Side-chain edits to a helical minibinder against a Solirubrobacter ester cyclase

The site on this ester cyclase from Solirubrobacter is built mostly of β-strands, with nonpolar side chains lying among histidines and charged residues. A binder must cover the greasy parts without stranding the polar groups, which give up water when they are buried. Here a 91-residue helical minibinder is edited one residue at a time, and each round is compared with the current lead. All structures and all changes in binding are computed, not measured.

Target sequence: MTNTALVHRYLEAWNTGDLDAFDALIAPDYVNHSPGLPDPQPGPEGLKPIVAAMRRDTPDLRFELLRIVDGGDHVCVHTRVHPFNALQMQIERIHDDQIAEHWRVTQP

Starting binder sequence: MTKAEELAEDLEEMLKEFFEALKKVTSDEDIKDKLYEEISEVVVKSMEFNDPDDTFFLIFDIIFKNVDDEDLPEVVKVFMKVMLKILEKYQ

Co-folded model of the target and the binder:
């Protein structure tokens, strides 16, 4: 699976709330470096509750993909986050066809 | 030294590494000069920020705006290595 296809499926899971999809997409040792986030469990089980909570709080939450830049072992992702109309850039470290590490910067 | 001053110094050192590596990606001197000028201004302004995320967003915006799609993957790859060192230190 290409890095671009992996990121598309990751964003689709966020956008639809398909939490089970993360089991195939997210590495078991996944680390999320998002600012202000408590130290969650590693792997998909740390991510799923965050996605569920954010979608419960904002049911029309949607990441619109603007650009993907595949750097090989890291992918830069540029999105617009609805309904806030906010720009984000995300860095995804890829290992064994799974997202193993995640950083996020948001337009202030 | 404040955290903002330390961040600005670390960014300057890391950007020297970025611009040295950038020589291998492109020989277009006008693009390299434009990136240097605009990114240097962001680094100077980073002394007003305590959060490296604001600085990195602005630098990525400069890179995406000025670098052709053909070169962009390699330029971003080089910059990500520099940025990740700083993110790990300050996050």
């Amino acid at each position: 699976m290409t890095n671009t296809a992996l990121v598309h499926r990751y964003l689709e899971a966020w956008n639809t709330g398909d939490l089970d999809a993360f089991d195939a997409l997210i590495a078991p040792d996944y680390v999320n470096h998002s600012p202000g986030l408590p130290d969650p469990q590693p792997g998909p089980e740390g991510l799923k509750p965050i996605v569920a909570a954010m979608r419960r709080d904002t049911p029309d939450l949607r990441f619109e993909l603007l650009r993907i830049v595949d750097g090989g072992d890291h992918v830069c992702v540029h999105t617009r986050v609805h309904p806030f109309n906010a720009l984000q850039m995300q860095i995804e470290r890829i290992h064994d066809d799974q997202i193993a590490e995640h950083w996020r910067v948001t337009q202030p | 030294m404040t955290k903002a001053e330390e961040l600005a110094e670390d960014l300057e050192e890391m950007l020297k590494e970025f611009f040295e590596a950038l020589k291998k990606v492109t020989s277009d001197e006008d693009i390299k000069d434009k990136l240097y000028e605009e990114i240097s201004e962001v680094v100077v302004k980073s002394m007003e920020f305590n959060d490296p995320d604001d600085t990195f967003f602005l630098i990525f915006d400069i890179i995406f705006k000025n670098v052709d799609d053909e070169d962009l993957p390699e330029v971003v790859k080089v910059f990500m290595k520099v940025m990740l060192k700083i993110l790990e230190k300050y996050q």

At the start, binder helix 3 lays F57 over target L87, M89, V105 and Q107, with F60 and F64 further along the sheet. Binder helix 4 runs from a salt bridge with target R67, past V69 and I91, to W103.

The first round tests D53→I in helix 3, which is predicted to leave the binder no more or less sticky toward the target. The aspartate rests against target V105, whereas the isoleucine only grazes T106, Q107 and P108, and binder L87 loses touch with target W103. The added hydrocarbon seems to find no snug site. The starting design remains the lead.

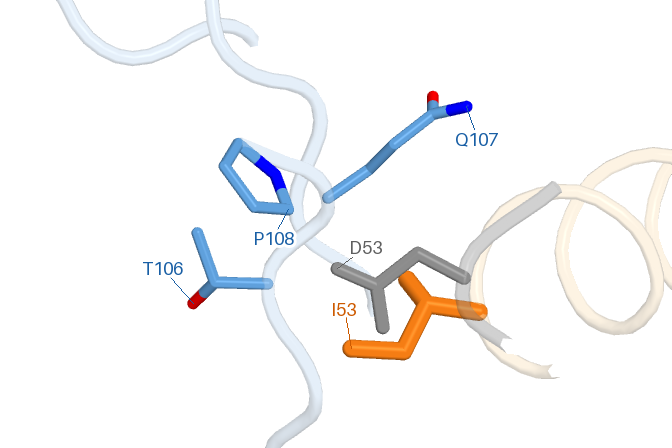
D53→I near target T106, Q107 and P108, with the old binder laid onto the new pose, the old side chain gray, the new one orange and target residues blue. Dashes in these pictures mark polar contacts in a single prediction; only those that persist from model to model count as bonds in the text.

Owing to D54→Q, the modelled complex neither strengthens nor weakens. This helix 3 position goes from brushing target P108 to lying against it. The longer, neutral side chain makes closer contact, but evidently too little to matter, and the edit is not kept.

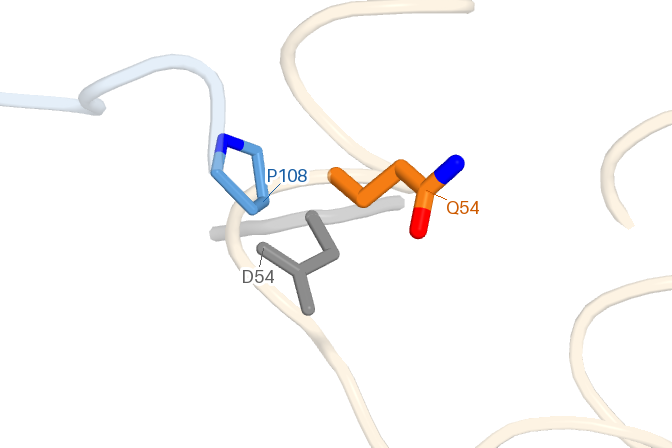
D54→Q beside target P108.

For variant P73→N, predicted target affinity is higher than for the current lead. The proline in helix 4 sits against target V69. Asparagine preserves that contact and adds a hydrogen bond to target R67, which a proline side chain cannot offer. That bond plausibly outweighs the accompanying loss of contact between binder F64 and target V69. This variant becomes the lead.

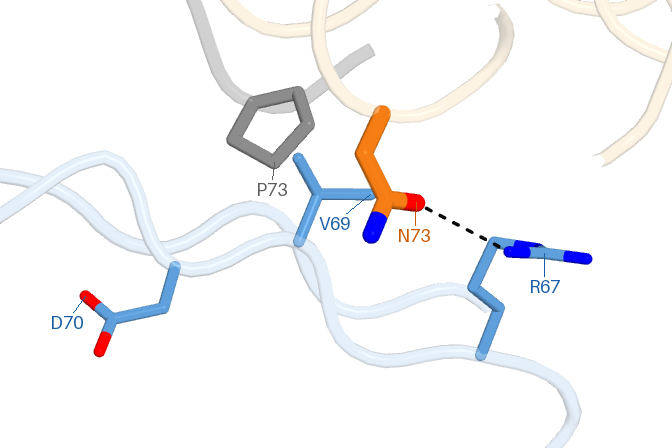
P73→N with target R67, V69 and D70.

With D33→E, the binder is expected to hold the target just as tightly. The position lies in helix 2, where neither acid makes lasting contact with the target. The charge is also unchanged, so the interface has little to respond to, and D33 stays.

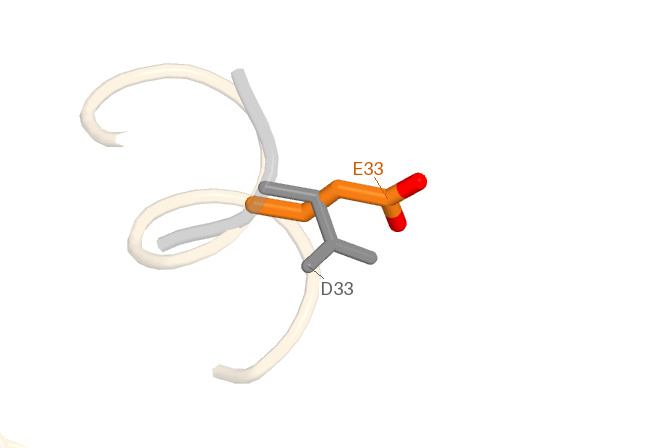
D33→E, with no target residue close enough to be drawn.

Of the current lead and the D53→A variant, neither is predicted to be the better binder. In this lead the aspartate skims target R104 and V105, and alanine skims only V105. Since both trimming the side chain and swapping it for isoleucine make little difference, the carboxylate appears dispensable. The lead is unchanged.

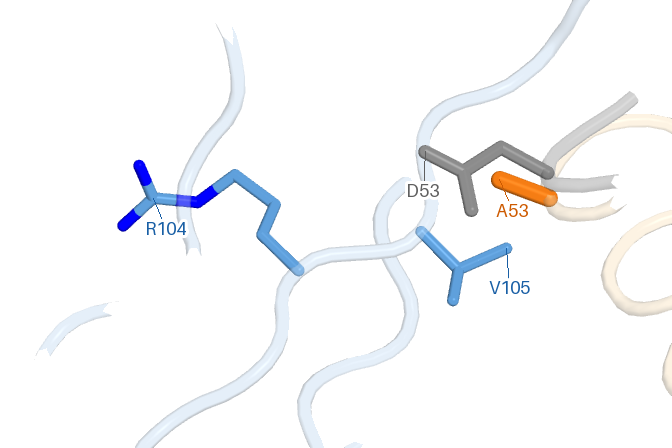
D53→A near target R104 and V105.

In terms of predicted binding, K77→E makes the binder far inferior to the current lead. The helix 4 lysine lies against target G71, but the glutamate variant has no reliable modelled placement, so its contacts cannot be read. Reversing the charge close to target D70 could cause repulsion, although this is only an inference. The edit is dropped.

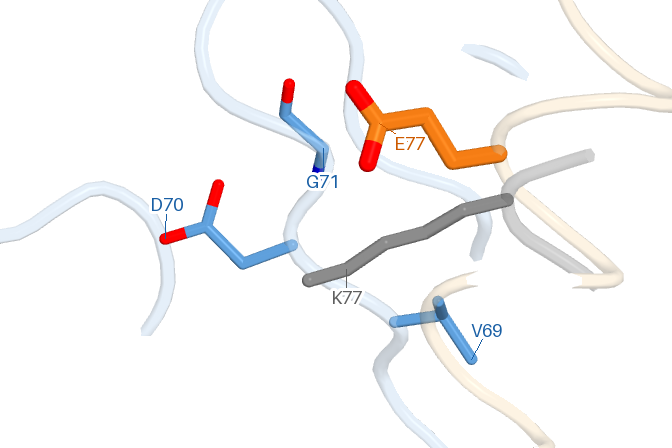
K77→E with target V69, D70 and G71.

In the model, K77→R renders the binder less sticky toward the target. Arginine retains both the positive charge and the contact with target G71, and adds a hydrogen bond to the backbone of D70. These contacts do not explain the decline. Positive charge alone is evidently insufficient, and the slimmer lysine, which is retained, may simply fit this loop better.

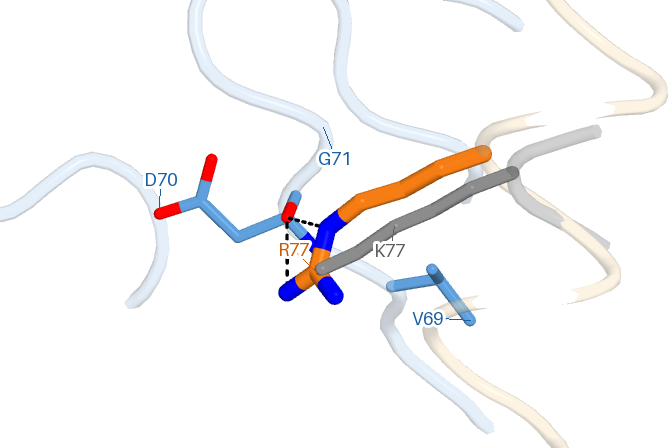
K77→R with target V69, D70 and G71.

Owing to F57→D, the complex is predicted to weaken sharply. The helix 3 phenylalanine spans target L87, M89 and the stretch from V105 to P108. Aspartate still meets V105, T106 and Q107, and hydrogen-bonds to the Q107 backbone, but gives up L87, M89 and P108. A small charged group is probably a poor substitute for a ring on this largely nonpolar patch, so F57 stays.

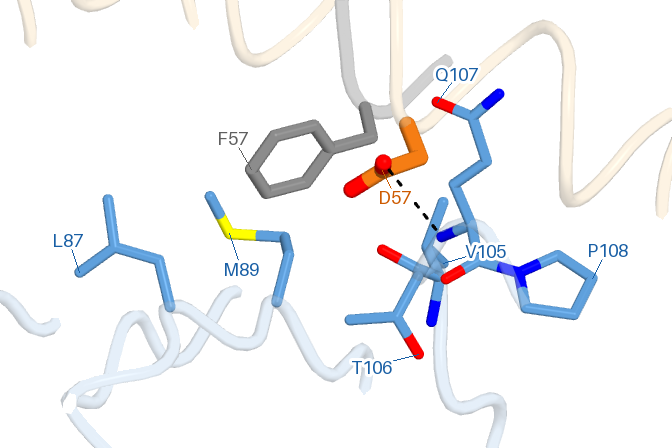
F57→D among target L87, M89 and V105 to P108.

Variant V76→N has lower computed affinity than the current lead. Valine in helix 4 touches target V69 and C76, while asparagine reaches only V69. The salt bridge from binder D69 to target R67 also disappears, as do the contacts of binder N73 with target V69 and binder F64 with target M89. New contacts form elsewhere with target M89 and V105 but do not compensate. A polar amide seems to unsettle this nonpolar spot, and the edit is discarded.

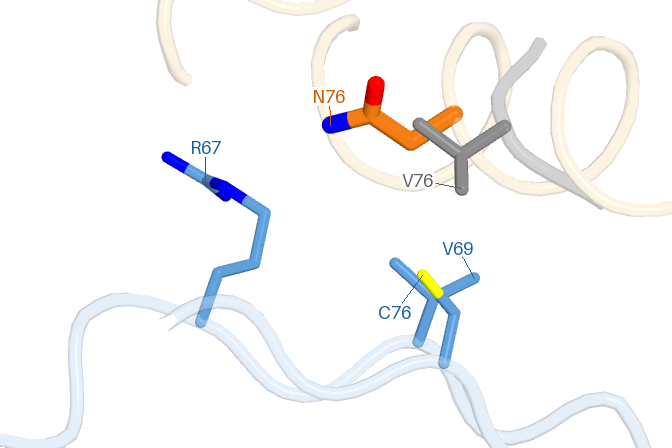
V76→N with target R67, V69 and C76.

With F64→L, the modelled binder appears to grip the target much more tightly. The helix 3 phenylalanine contacts target R67, H78 and M89, and leucine keeps only H78. Its neighbours gain, however: binder D53 now meets target V105, F57 reaches Q88, and F60 reaches H78. Removing the bulky ring may let the whole helix settle better onto the sheet. The lead now carries P73→N/F64→L.

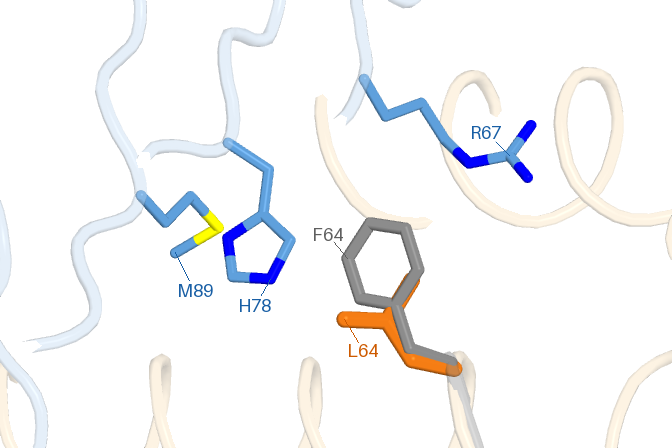
F64→L with target R67, H78 and M89.

Of the current lead and the F56→L variant, the predicted better binder is the variant. This helix 3 phenylalanine only grazes target M89, and leucine makes no persistent target contact, so the effect is probably indirect. At the binder's C-terminal end, E88 gains target W103, while Q91 trades W103 for P35 and a hydrogen bond to the R104 backbone. Binder L64 loosens from target H78, and binder F79 from target M89. The smaller side chain may allow the helices to reseat. The lead becomes P73→N/F64→L/F56→L.

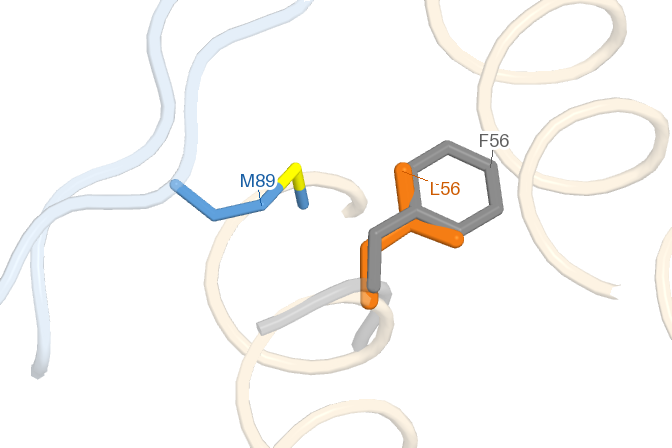
F56→L near target M89.

For binding the target, L64→E is computed to make the binder inferior to the current lead. Leucine now only brushes target H78. Glutamate hydrogen-bonds to that histidine, but binder F60 loses target C76. The bond may not repay the cost of stripping water from a carboxylate. Leucine is kept, and the three residues tried suggest a preference for a nonpolar side chain of moderate size.

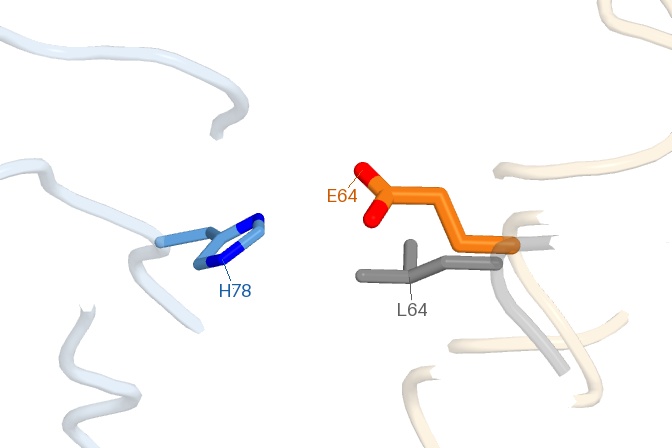
L64→E beside target H78.

In the prediction, M80→I renders the binder far less sticky toward the target. The helix 4 methionine reaches across target H74, V75, C76 and I91, whereas isoleucine meets only H74. The hydrogen bond from binder N73 to target R67 is lost too, along with C-terminal contacts to target W103 and H33, and gains at target H78 and V69 do not make up for this. Both residues are nonpolar, so the likely cause is shape: a short, β-branched side chain cannot follow methionine's flexible path. M80 stays.

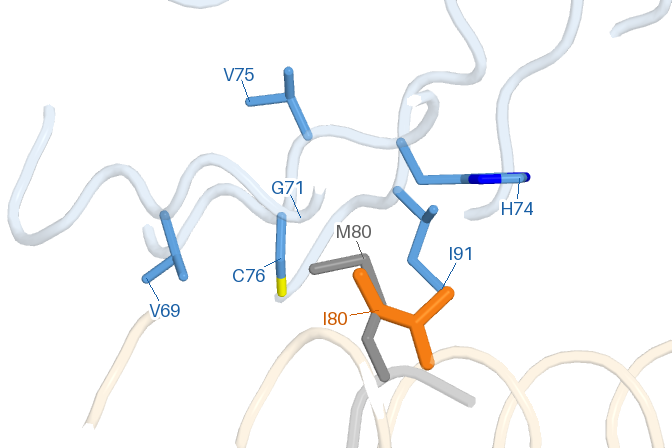
M80→I with target H74, V75, C76 and I91.

After D69→E, the complex is expected to stay about as stable as before. Either acid at this helix 4 position forms the salt bridge with target R67, and the variant also brings binder L64 against target H78. The flexible arginine can presumably accommodate the extra methylene. The lead keeps its aspartate.

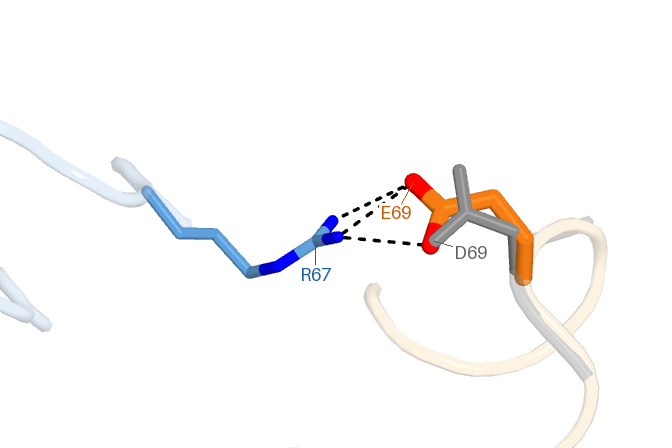
D69→E with target R67.

For variant F57→L, predicted affinity is far lower than for the current lead. Leucine holds target V105, T106 and Q107 but misses L87, Q88, M89 and P108, and binder Q91 loses target H33. Taken with the aspartate result, this suggests that hydrophobicity alone is not enough and that the breadth of the ring is needed to span the patch. The edit is rejected.

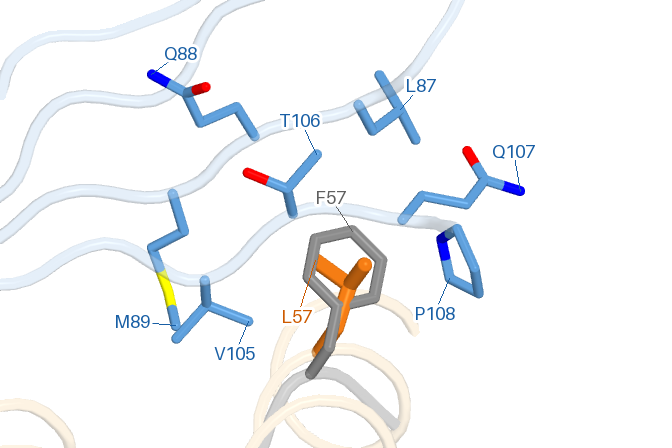
F57→L among target L87 to M89 and V105 to P108.

With D54→L, the binder appears in the model to hold the target less tightly. Both side chains lie against target P108, but in the variant binder F57 loses that proline and binder Q91 loses target H33. Because glutamine was tolerated here in an earlier lead, this position may favor polar residues, with leucine perhaps disturbing the nearby ring. D54 is retained.

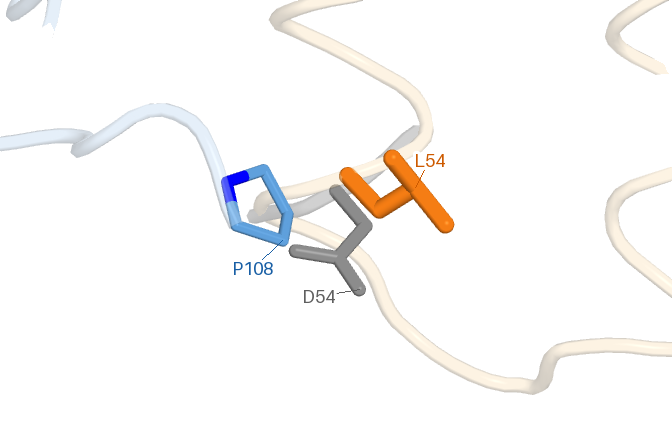
D54→L beside target P108.

Between the current lead and the Q91→N variant, the prediction favors neither as a binder. The C-terminal glutamine rests on target H33 and P35 and hydrogen-bonds to the R104 backbone. The shorter asparagine only skims H33 and W103. Binder E88 also leaves target W103, while binder L64 gains target H78. The terminal contacts seem to contribute little, which cautions against crediting them for the benefit of F56→L. The lead stands.

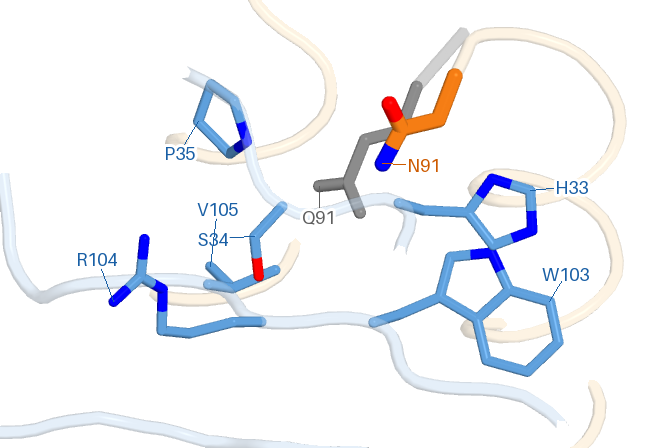
Q91→N near target H33, P35, W103 and R104.

In terms of predicted binding, K24→E leaves the binder on par with the current lead. Neither residue at this helix 1 position has a stable contact with the target, although binder L64 again closes on target H78. A charge reversal away from the interface seems harmless, unlike the one at binder position 77. The edit is not carried forward.

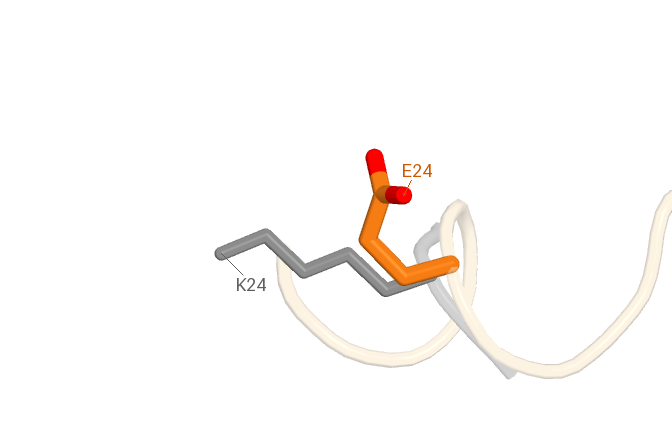
K24→E, with no target residue close enough to be drawn.

In the computed complex, L87→I renders the binder much less sticky toward the target. This helix 4 leucine leans on target W103, and isoleucine keeps that contact while adding V105. Elsewhere, binder D54 and F57 both lose target P108, and binder N73 loses its hydrogen bond to target R67. Moving the branch closer to the backbone may shift the helix enough to disturb both ends of the interface. Leucine is kept.

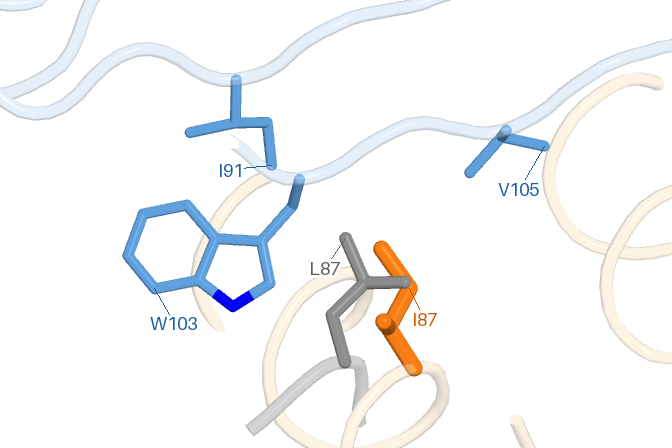
Binder edit L87→I with target I91, W103 and V105.

The best design overall is therefore P73→N/F64→L/F56→L. It is predicted to bind far better than the starting design, and its interface is modelled with confidence.

Final binder sequence: MTKAEELAEDLEEMLKEFFEALKKVTSDEDIKDKLYEEISEVVVKSMEFNDPDDTLFLIFDIILKNVDDEDLNEVVKVFMKVMLKILEKYQ

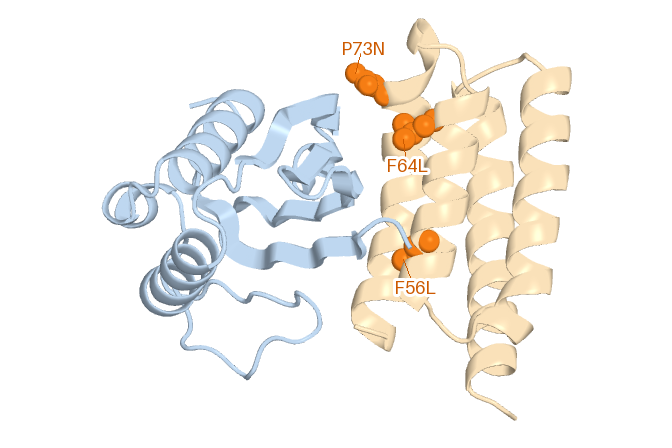
The whole final complex, with the target pale blue, the binder pale orange and the side chains that differ from the start as orange spheres.

Against this target, the predictions favor a nonpolar core of closely matched shape. Binder position 57 calls for a broad ring over target L87, M89 and V105 to P108, position 80 for a long, flexible methionine across H74 to C76 and I91, position 76 for valine against V69 and C76, and position 87 for leucine against W103. Binder F60, M83 and L84 complete this core in the model but were not varied. At binder positions 56 and 64, leucine is favored over phenylalanine.

Around that core, the predictions favor asparagine at binder position 73 and either acid at 69, both engaging target R67, with lysine at 77 beside target G71 and a polar residue at 54. Binder positions 24, 33, 53 and 91 tolerate the changes tried. They argue against acids at binder positions 57, 64 and 77, arginine at 77, asparagine at 76, leucine at 54 or 57, and isoleucine at 80 or 87. A new hydrogen bond is not in itself a predicted gain here, particularly when it comes at the expense of nonpolar contact.